Scientist: The surface our antibody Fv covers takes in several strands, their neighboring loops and the glycine-rich tail of a MoaD/ThiS family protein from Thermoprotei.

The target sequence: MLSSTARRKSLIEILVLPDRVKHKINTDKIKVKELVERIKGDLESLAILVNGKLVEDPDSTIEKRDKVVVIRQATGGI

The starting Fv: VH: EVQLQESGPSLVKPSQTLSLTCSVTGDSLEFVYDNWIRKFPGNKLEYMGYINYRGRIYYNPSLESRISITRDTSKNQYYLQLNSVTTEDTATYFCARADVIGGTKYWGQGTTLTVSS VL: QAVVTQESALTTSPGETVTLTCRSSTGAVTASNFANWVQEKPDHLFTGLIGGLLGRAPGVPARFSGSLIGDKAALTITGAQTEDEAIYFCALSYDNDLVFGGGTKLTVL

The two are predicted to dock like this:
Amino acid sequence: MLSSTARRKSLIEILVLPDRVKHKINTDKIKVKELVERIKGDLESLAILVNGKLVEDPDSTIEKRDKVVVIRQATGGI
Amino acid sequence: EVQLQESGPSLVKPSQTLSLTCSVTGDSLEFVYDNWIRKFPGNKLEYMGYINYRGRIYYNPSLESRISITRDTSKNQYYLQLNSVTTEDTATYFCARADVIGGTKYWGQGTTLTVSS
Amino acid sequence: QAVVTQESALTTSPGETVTLTCRSSTGAVTASNFANWVQEKPDHLFTGLIGGLLGRAPGVPARFSGSLIGDKAALTITGAQTEDEAIYFCALSYDNDLVFGGGTKLTVL
């Protein structure tokens, strides 16, 4: 096999509940507020978990290989 | 295990303000929605509103002019105030806590309020 | 205003499978309506059974399951027991509103 230079893909995986929709974003990092815009959400109506921890700061950075779960909030909670 | 208990008066006169307390004990849940629901004679449930872990408040529009929901996180308590009550506010009032992550609601046992002269 | 409709009453027998339904006046029930199921037993004892993510609450028997079937939300009791005799309410979320159904009285004979 001839040697080759491989470029690693940058990937942030997002699971959106309750619909169980998965998204993949090809980037090294993204801010929480930018992630919210990409999923056409509203930060005030979402719970965003990064590696199992709730993240409230819109300027927090999500990095590649982070596990992101976004929960759409119902009135009165879930 | 999470437990909720409503407390307050059982009888209030028309035009007065109803004030109820929900006391929460058991496991500590961090990311919660704290709700008020009432059940009328005739078994109809009405959602009244919430206060959540961020302090965000929602009120049922039919009650918005009269309702206030507040909390004291240091006591693990939250409160309902309903102004200018009438006999149509006679109901059993329940508090309920929803766990954002688990999607589960824990209910209190309810407290019956009668509005009567 | 959305109206949430449930069967007023259903009768089943111990060991049978029964399905309760929850219909929205606005159209098909989707996952974004966060269908909740609660059980009411005598003495105003409310127990959350199925949360808005269709997960069973801690301590709720495995015979209870929540799903979306056709245009409705559904609560299925697989192998009903006599202690399951109760009133079952569903609640559907519409943006900032939460709307309860009228409840289904389940009789287990």

How should I read the comparisons?

Colleague: The structures and binding effects are all model predictions, not experimental findings. HC and LC mark the binder's heavy and light chains, and residues without a prefix are the target's. Numbering is sequential along each chain, not by an antibody scheme. Each design is built on and compared with the baseline, the best so far.

Scientist: In what direction, if any, would HC F31→Y/LC F34→H move binding?

Colleague: Upward, in the prediction, so this becomes the baseline. HC Y31 keeps the ring's contact with L54. LC H34 still lies against P18, R72 and A74 but gives up Q73 and I78. More polar rings may suit these partly polar surroundings, though neither mutation can be credited alone.

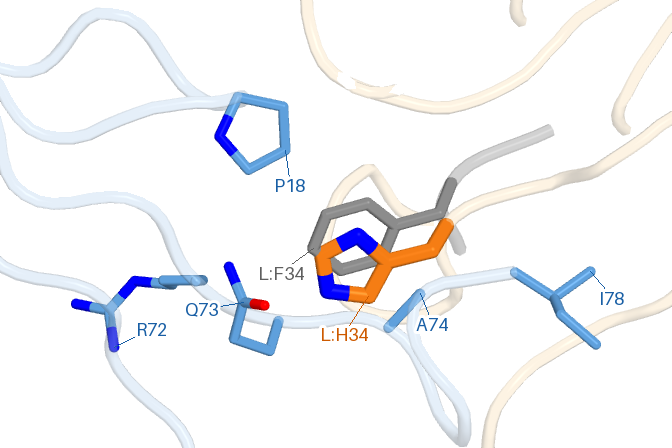
LC F34→H beside P18, R72, Q73, A74 and I78, with the old side chain gray, the new one orange and target residues blue. These views use one predicted model apiece and draw its polar contacts as dashes; only those that persist from model to model count as bonds in the text.

Scientist: Verdict on HC Y33→I/HC R56→E?

Colleague: Predicted to be strongly detrimental. HC Y33 covers G76 and G77, whereas isoleucine reaches only G76. HC R56 loses its salt bridge to E44, and the pose shifts. A flat ring probably fits against glycines better than a branched chain does, and E44 may repel the new glutamate.

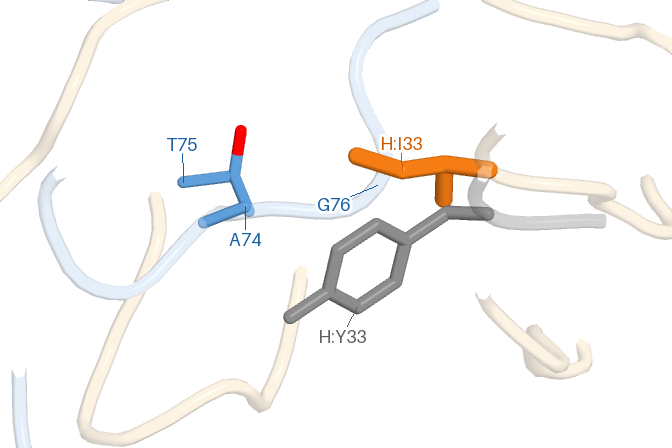
HC Y33→I near A74, T75 and G76, with the old binder laid onto the new pose.

Scientist: Is HC G103→Q/LC N96→S/LC L98→T predicted to strengthen or weaken binding?

Colleague: Predicted to strengthen it, and all three carry forward. In the third light-chain loop, LC T98 trades leucine's packing against T75 and I78 for a hydrogen bond to the G76 backbone. That plausibly helps, since glycine leaves its backbone accessible to a small hydroxyl side chain. LC S96 loses a backbone hydrogen bond to T75, and HC 103 has no lasting target contact before or after.

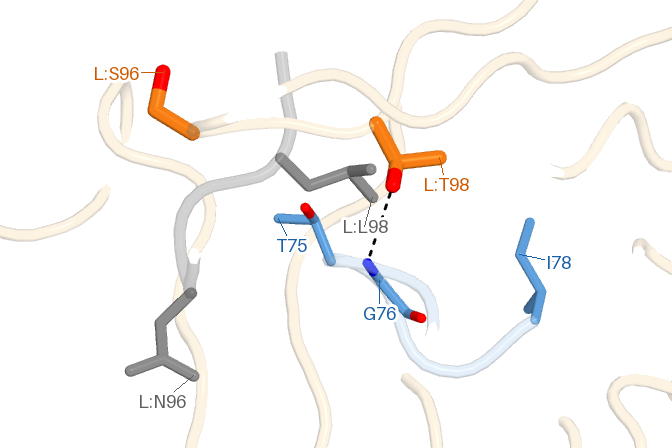
LC L98→T and LC N96→S with T75, G76 and I78.

Scientist: Which way, if any, would HC Y50→L/HC T104→L move binding?

Colleague: Downward, by the model. HC 50 moves from G76 and G77 to G77 and I78, and HC L104 settles against I78, which threonine only grazes. Meanwhile HC Y33 and HC N35 lose hold of G77. Extra hydrophobic contact at the tip apparently does not repay disturbing the tail.

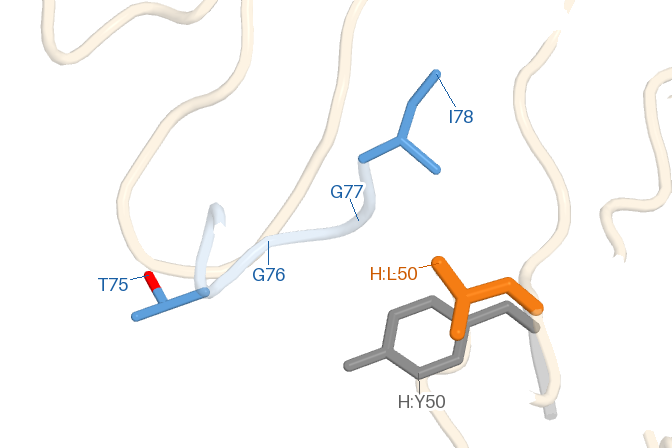
HC Y50→L alongside the tail from T75 to I78.

Scientist: What is the verdict on HC Y33→F/LC N36→D?

Colleague: Very detrimental to predicted binding. Without its hydroxyl, HC 33 loses a hydrogen bond to Q73 and lies against T75 and G76 in a shifted pose. LC D36 keeps asparagine's hydrogen bond to the I78 backbone, but puts a negative charge near the target's terminal carboxylate, which may be costly.

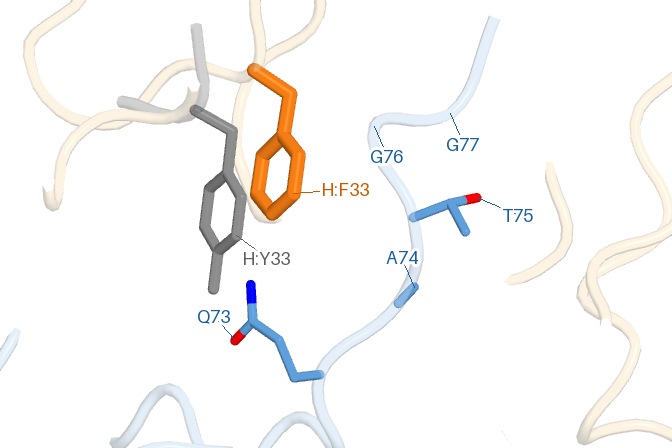
HC Y33→F with the stretch from Q73 to G77.

Scientist: Should HC R54→P/LC L53→W/LC Y94→F strengthen or weaken binding?

Colleague: It is predicted to weaken it greatly. Proline removes the salt bridge from HC R54 to E56 and may strain the second heavy-chain loop. LC W53 meets L17, P18 and I71 just as leucine does, and LC F94 retains a backbone hydrogen bond to T75. The lost charge pair is the clearest suspect, though tryptophan's bulk could contribute.

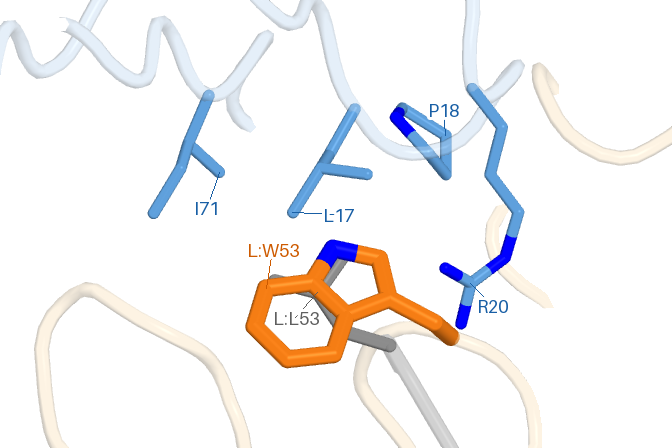
LC L53→W among L17, P18, R20 and I71.

Scientist: Where would HC Y33→F/LC L53→Q take binding?

Colleague: Downward, as modelled. HC F33 still rests on Q73 and G77 but cannot hydrogen-bond to Q73. LC Q53 keeps P18 while losing L17 and I71, hydrophobic partners that probably suit leucine better than an amide. Either loss could matter.

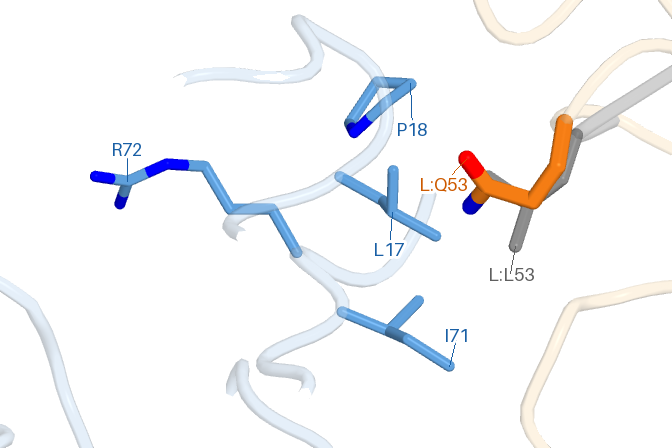
LC L53→Q near L17, P18, I71 and R72.

Scientist: Your verdict on HC Y58→Q/LC D97→R?

Colleague: Detrimental, according to the prediction. The HC Y58 ring lies across T75 and G76, while glutamine only brushes T75. LC R97 gains a hydrogen bond to T75, but through its backbone, so its charge has no evident target partner. That gain may be too little to replace a ring.

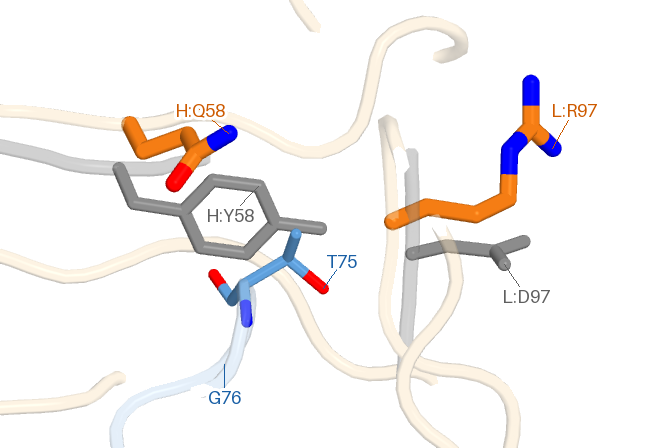
HC Y58→Q and LC D97→R beside T75 and G76.

Scientist: Is HC R56→S/LC G55→E expected to strengthen or weaken binding?

Colleague: Expected to strengthen it, making this the baseline. Where glycine makes no stable contact, LC E55 reaches from the second light-chain loop to touch L17 and form a salt bridge with R20. HC R56 only skims E44 by now, so serine sacrifices little. The new charge pair is a likely contributor, but the pose also shifts: HC Y58 bonds to the G76 backbone, HC Y50 meets I78, and HC Y33 and HC N35 release G77.

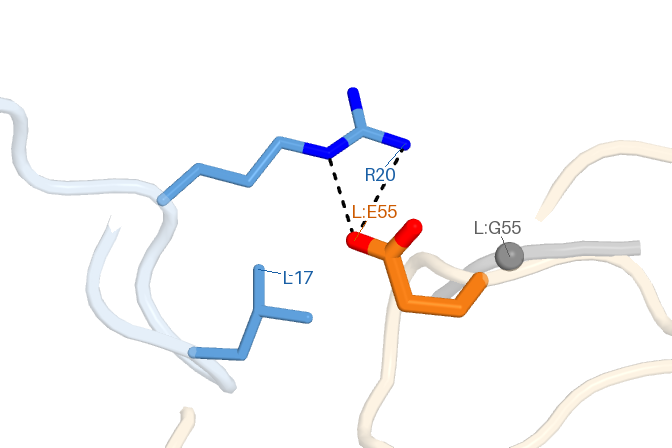
LC G55→E with L17 and R20, the old binder superimposed on the new pose.

Scientist: In what direction would LC S32→R/LC L53→M move binding?

Colleague: Sharply downward, in the model. Neither position holds the target steadily in this baseline. LC M53 reaches L17, P18 and I71, and LC R32 forms a salt bridge with D19 but also sits close to R72. Repulsion between the arginines may outweigh those gains, and heavy-chain contacts with L54, I71 and I78 are lost too.

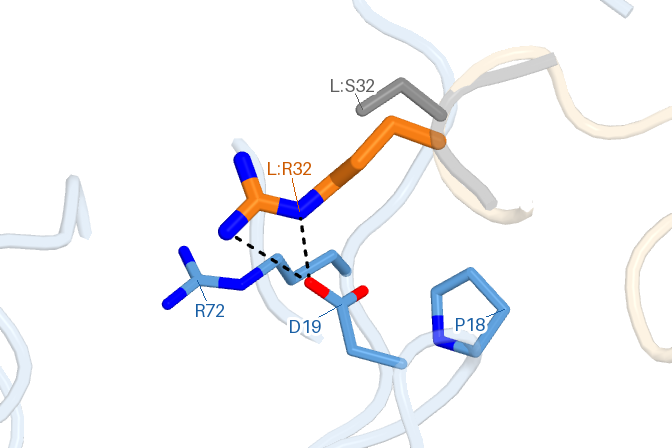
LC S32→R next to P18, D19 and R72.

Scientist: Verdict on LC A31→S/LC D95→G?

Colleague: Computed to be highly detrimental. LC S31 stays against D19 but loses alanine's contact with P18. LC G95 drops the backbone hydrogen bond to T75, and HC Y47, HC Y50 and HC Y58 each lose a tail interaction. Glycine may leave the third light-chain loop too flexible to position the tail.

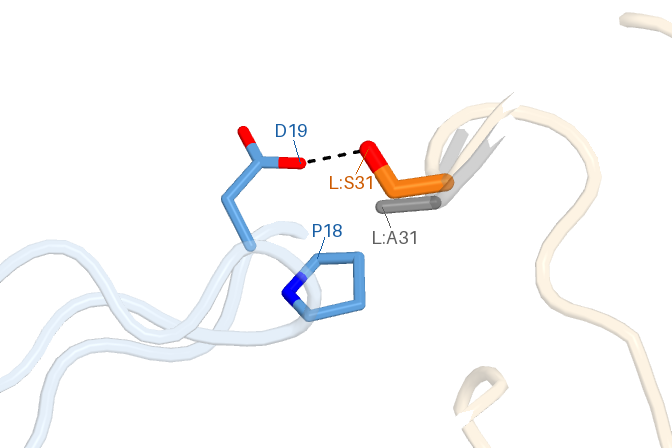
LC A31→S beside P18 and D19.

Scientist: Would HC T104→N/LC S32→R/LC Y94→Q strengthen or weaken binding?

Colleague: The prediction is much weaker binding. LC R32 again pairs with D19 while crowding R72. LC Q94 loses the backbone-to-backbone hydrogen bond with G76, and HC N104 loses a glancing touch on I78. The pose shifts, taking HC Y50 off G77 and I78, so both repulsion and a displaced tail are plausible causes.

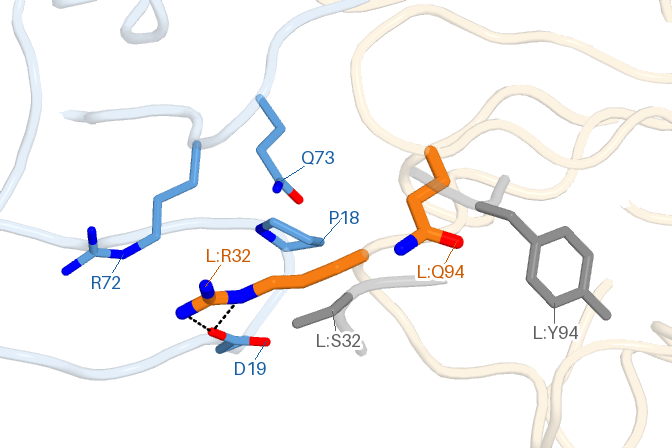
LC S32→R and LC Y94→Q with P18, D19, R72 and Q73.

Scientist: How would LC S32→R/LC L53→M/LC D97→P move binding, if at all?

Colleague: Far downward, as computed. LC R32 meets the same mixed charges, and LC M53 covers L17, P18 and I71, adding a backbone hydrogen bond to R20. LC 97 hardly reaches G76 as either residue. Proline does not rescue the other two mutations, and HC Y58 loses its bond to G76.

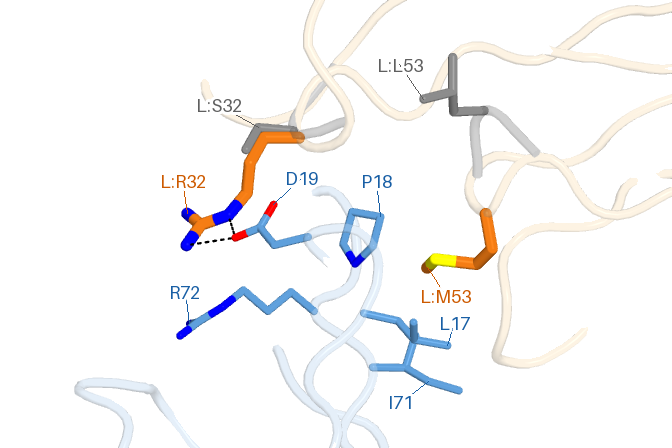
LC L53→M and LC S32→R near L17, P18, D19, I71 and R72, with the old binder overlaid on the new pose.

Scientist: And the verdict on LC H34→F/LC T98→L?

Colleague: Strongly detrimental, the model says. Both restore starting residues. Phenylalanine packs in much the same place but lacks histidine's hydrogen bond to the R72 backbone, present in this baseline. Leucine swaps threonine's hydrogen bonding with G76 for contact with I78, and the pose moves. This supports polar recognition of the target's backbone, without separating the two positions.

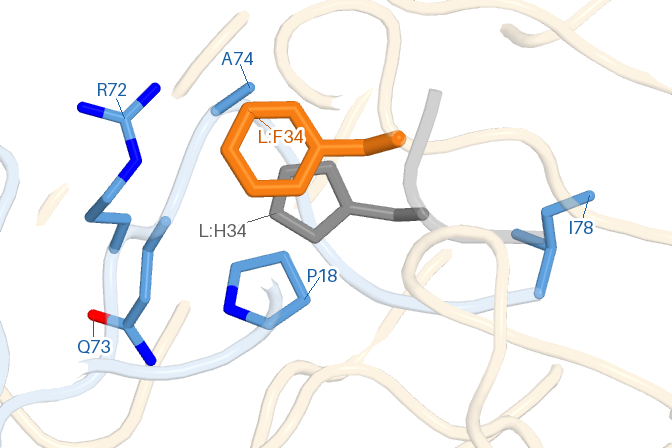
LC H34→F amid P18, R72, Q73, A74 and I78.

Scientist: Is HC Y53→M/LC A31→S predicted to strengthen or weaken binding?

Colleague: Predicted to weaken it. HC Y53 leans on L54, and the more flexible methionine finds no steady partner. LC S31 keeps both P18 and D19 this time and adds a hydrogen bond to D19. That seemingly fails to offset the missing ring and the loss of I78 packing by HC N35 and HC Y50.

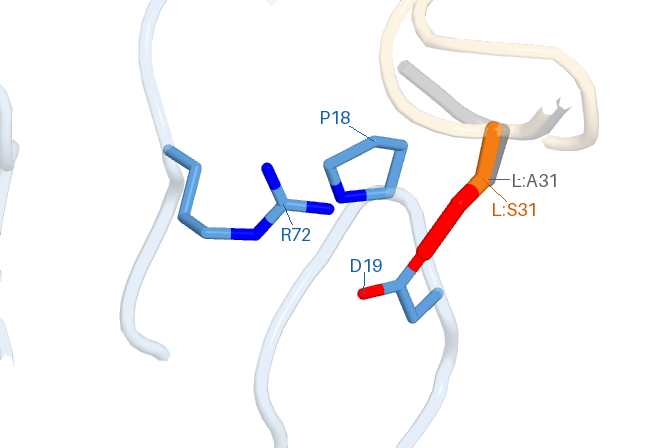
LC A31→S with P18, D19 and R72.

Scientist: Which way would HC K105→V/LC A35→P/LC L53→M move binding?

Colleague: Downward, in the prediction. From previously unengaged positions, HC V105 gains I78 and LC M53 gains L17, P18 and I71. LC 35 stays off the target, though proline could reshape its loop. As the pose shifts, HC Y50 loses I78 and HC Y58 loses its G76 bond and G77 packing, which may cost more than the new contacts provide.

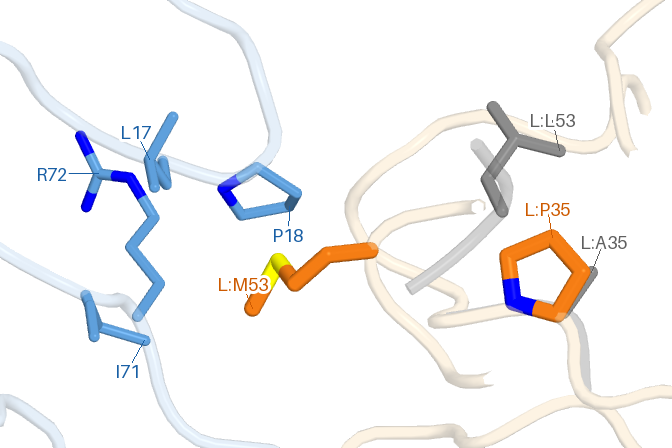
LC L53→M and LC A35→P near L17, P18, I71 and R72, with the old binder placed on the new pose.

Scientist: Which design comes out best overall?

Colleague: The one carrying HC F31→Y/HC R56→S/HC G103→Q and LC F34→H/LC G55→E/LC N96→S/LC L98→T. It is predicted to bind far better than the start, and its interface is modelled with confidence.

Its sequence: VH: EVQLQESGPSLVKPSQTLSLTCSVTGDSLEYVYDNWIRKFPGNKLEYMGYINYRGSIYYNPSLESRISITRDTSKNQYYLQLNSVTTEDTATYFCARADVIGQTKYWGQGTTLTVSS VL: QAVVTQESALTTSPGETVTLTCRSSTGAVTASNHANWVQEKPDHLFTGLIGGLLERAPGVPARFSGSLIGDKAALTITGAQTEDEAIYFCALSYDSDTVFGGGTKLTVL

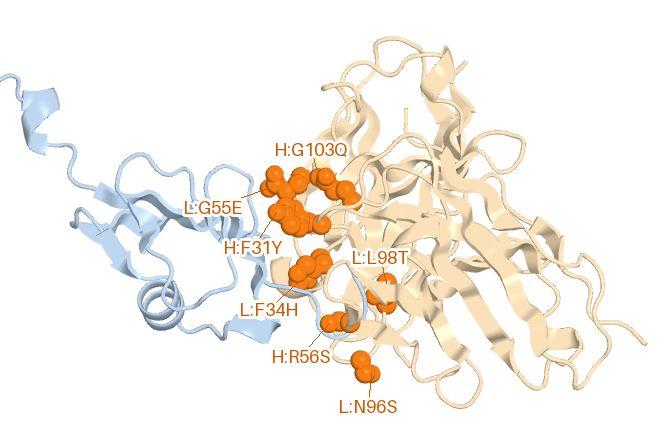
The whole final complex, with the target pale blue, the binder pale orange and side chains that differ from the start as orange spheres.

Scientist: So what does this target want from a binder?

Colleague: The predictions favor a tail cradled by aromatic rings and held by hydrogen bonds. Tyrosines at HC 33, 47, 50 and 58 line G76 through I78, with HC Y33 also bonding to Q73. The backbones of LC Y94 and LC D95 hold G76 and T75, while a small hydroxyl at LC 98 and histidine at LC 34 bond to the target's backbone.

Away from the tail, they favor complementary charges, HC R54 facing E56 and LC E55 facing R20, along with rings at HC 31 and HC 53 against L54. Hydrophobic HC V100 and HC I101 together cover I71 and L17.

They disfavor removing those rings, putting arginine at LC 32 beside R72, placing proline at HC 54 or glycine at LC 95, and adding hydrophobic contact at the expense of the tail's fit. No design replacing LC L53 improves on its baseline. Because the mutations come in groups, each single-position preference remains an inference.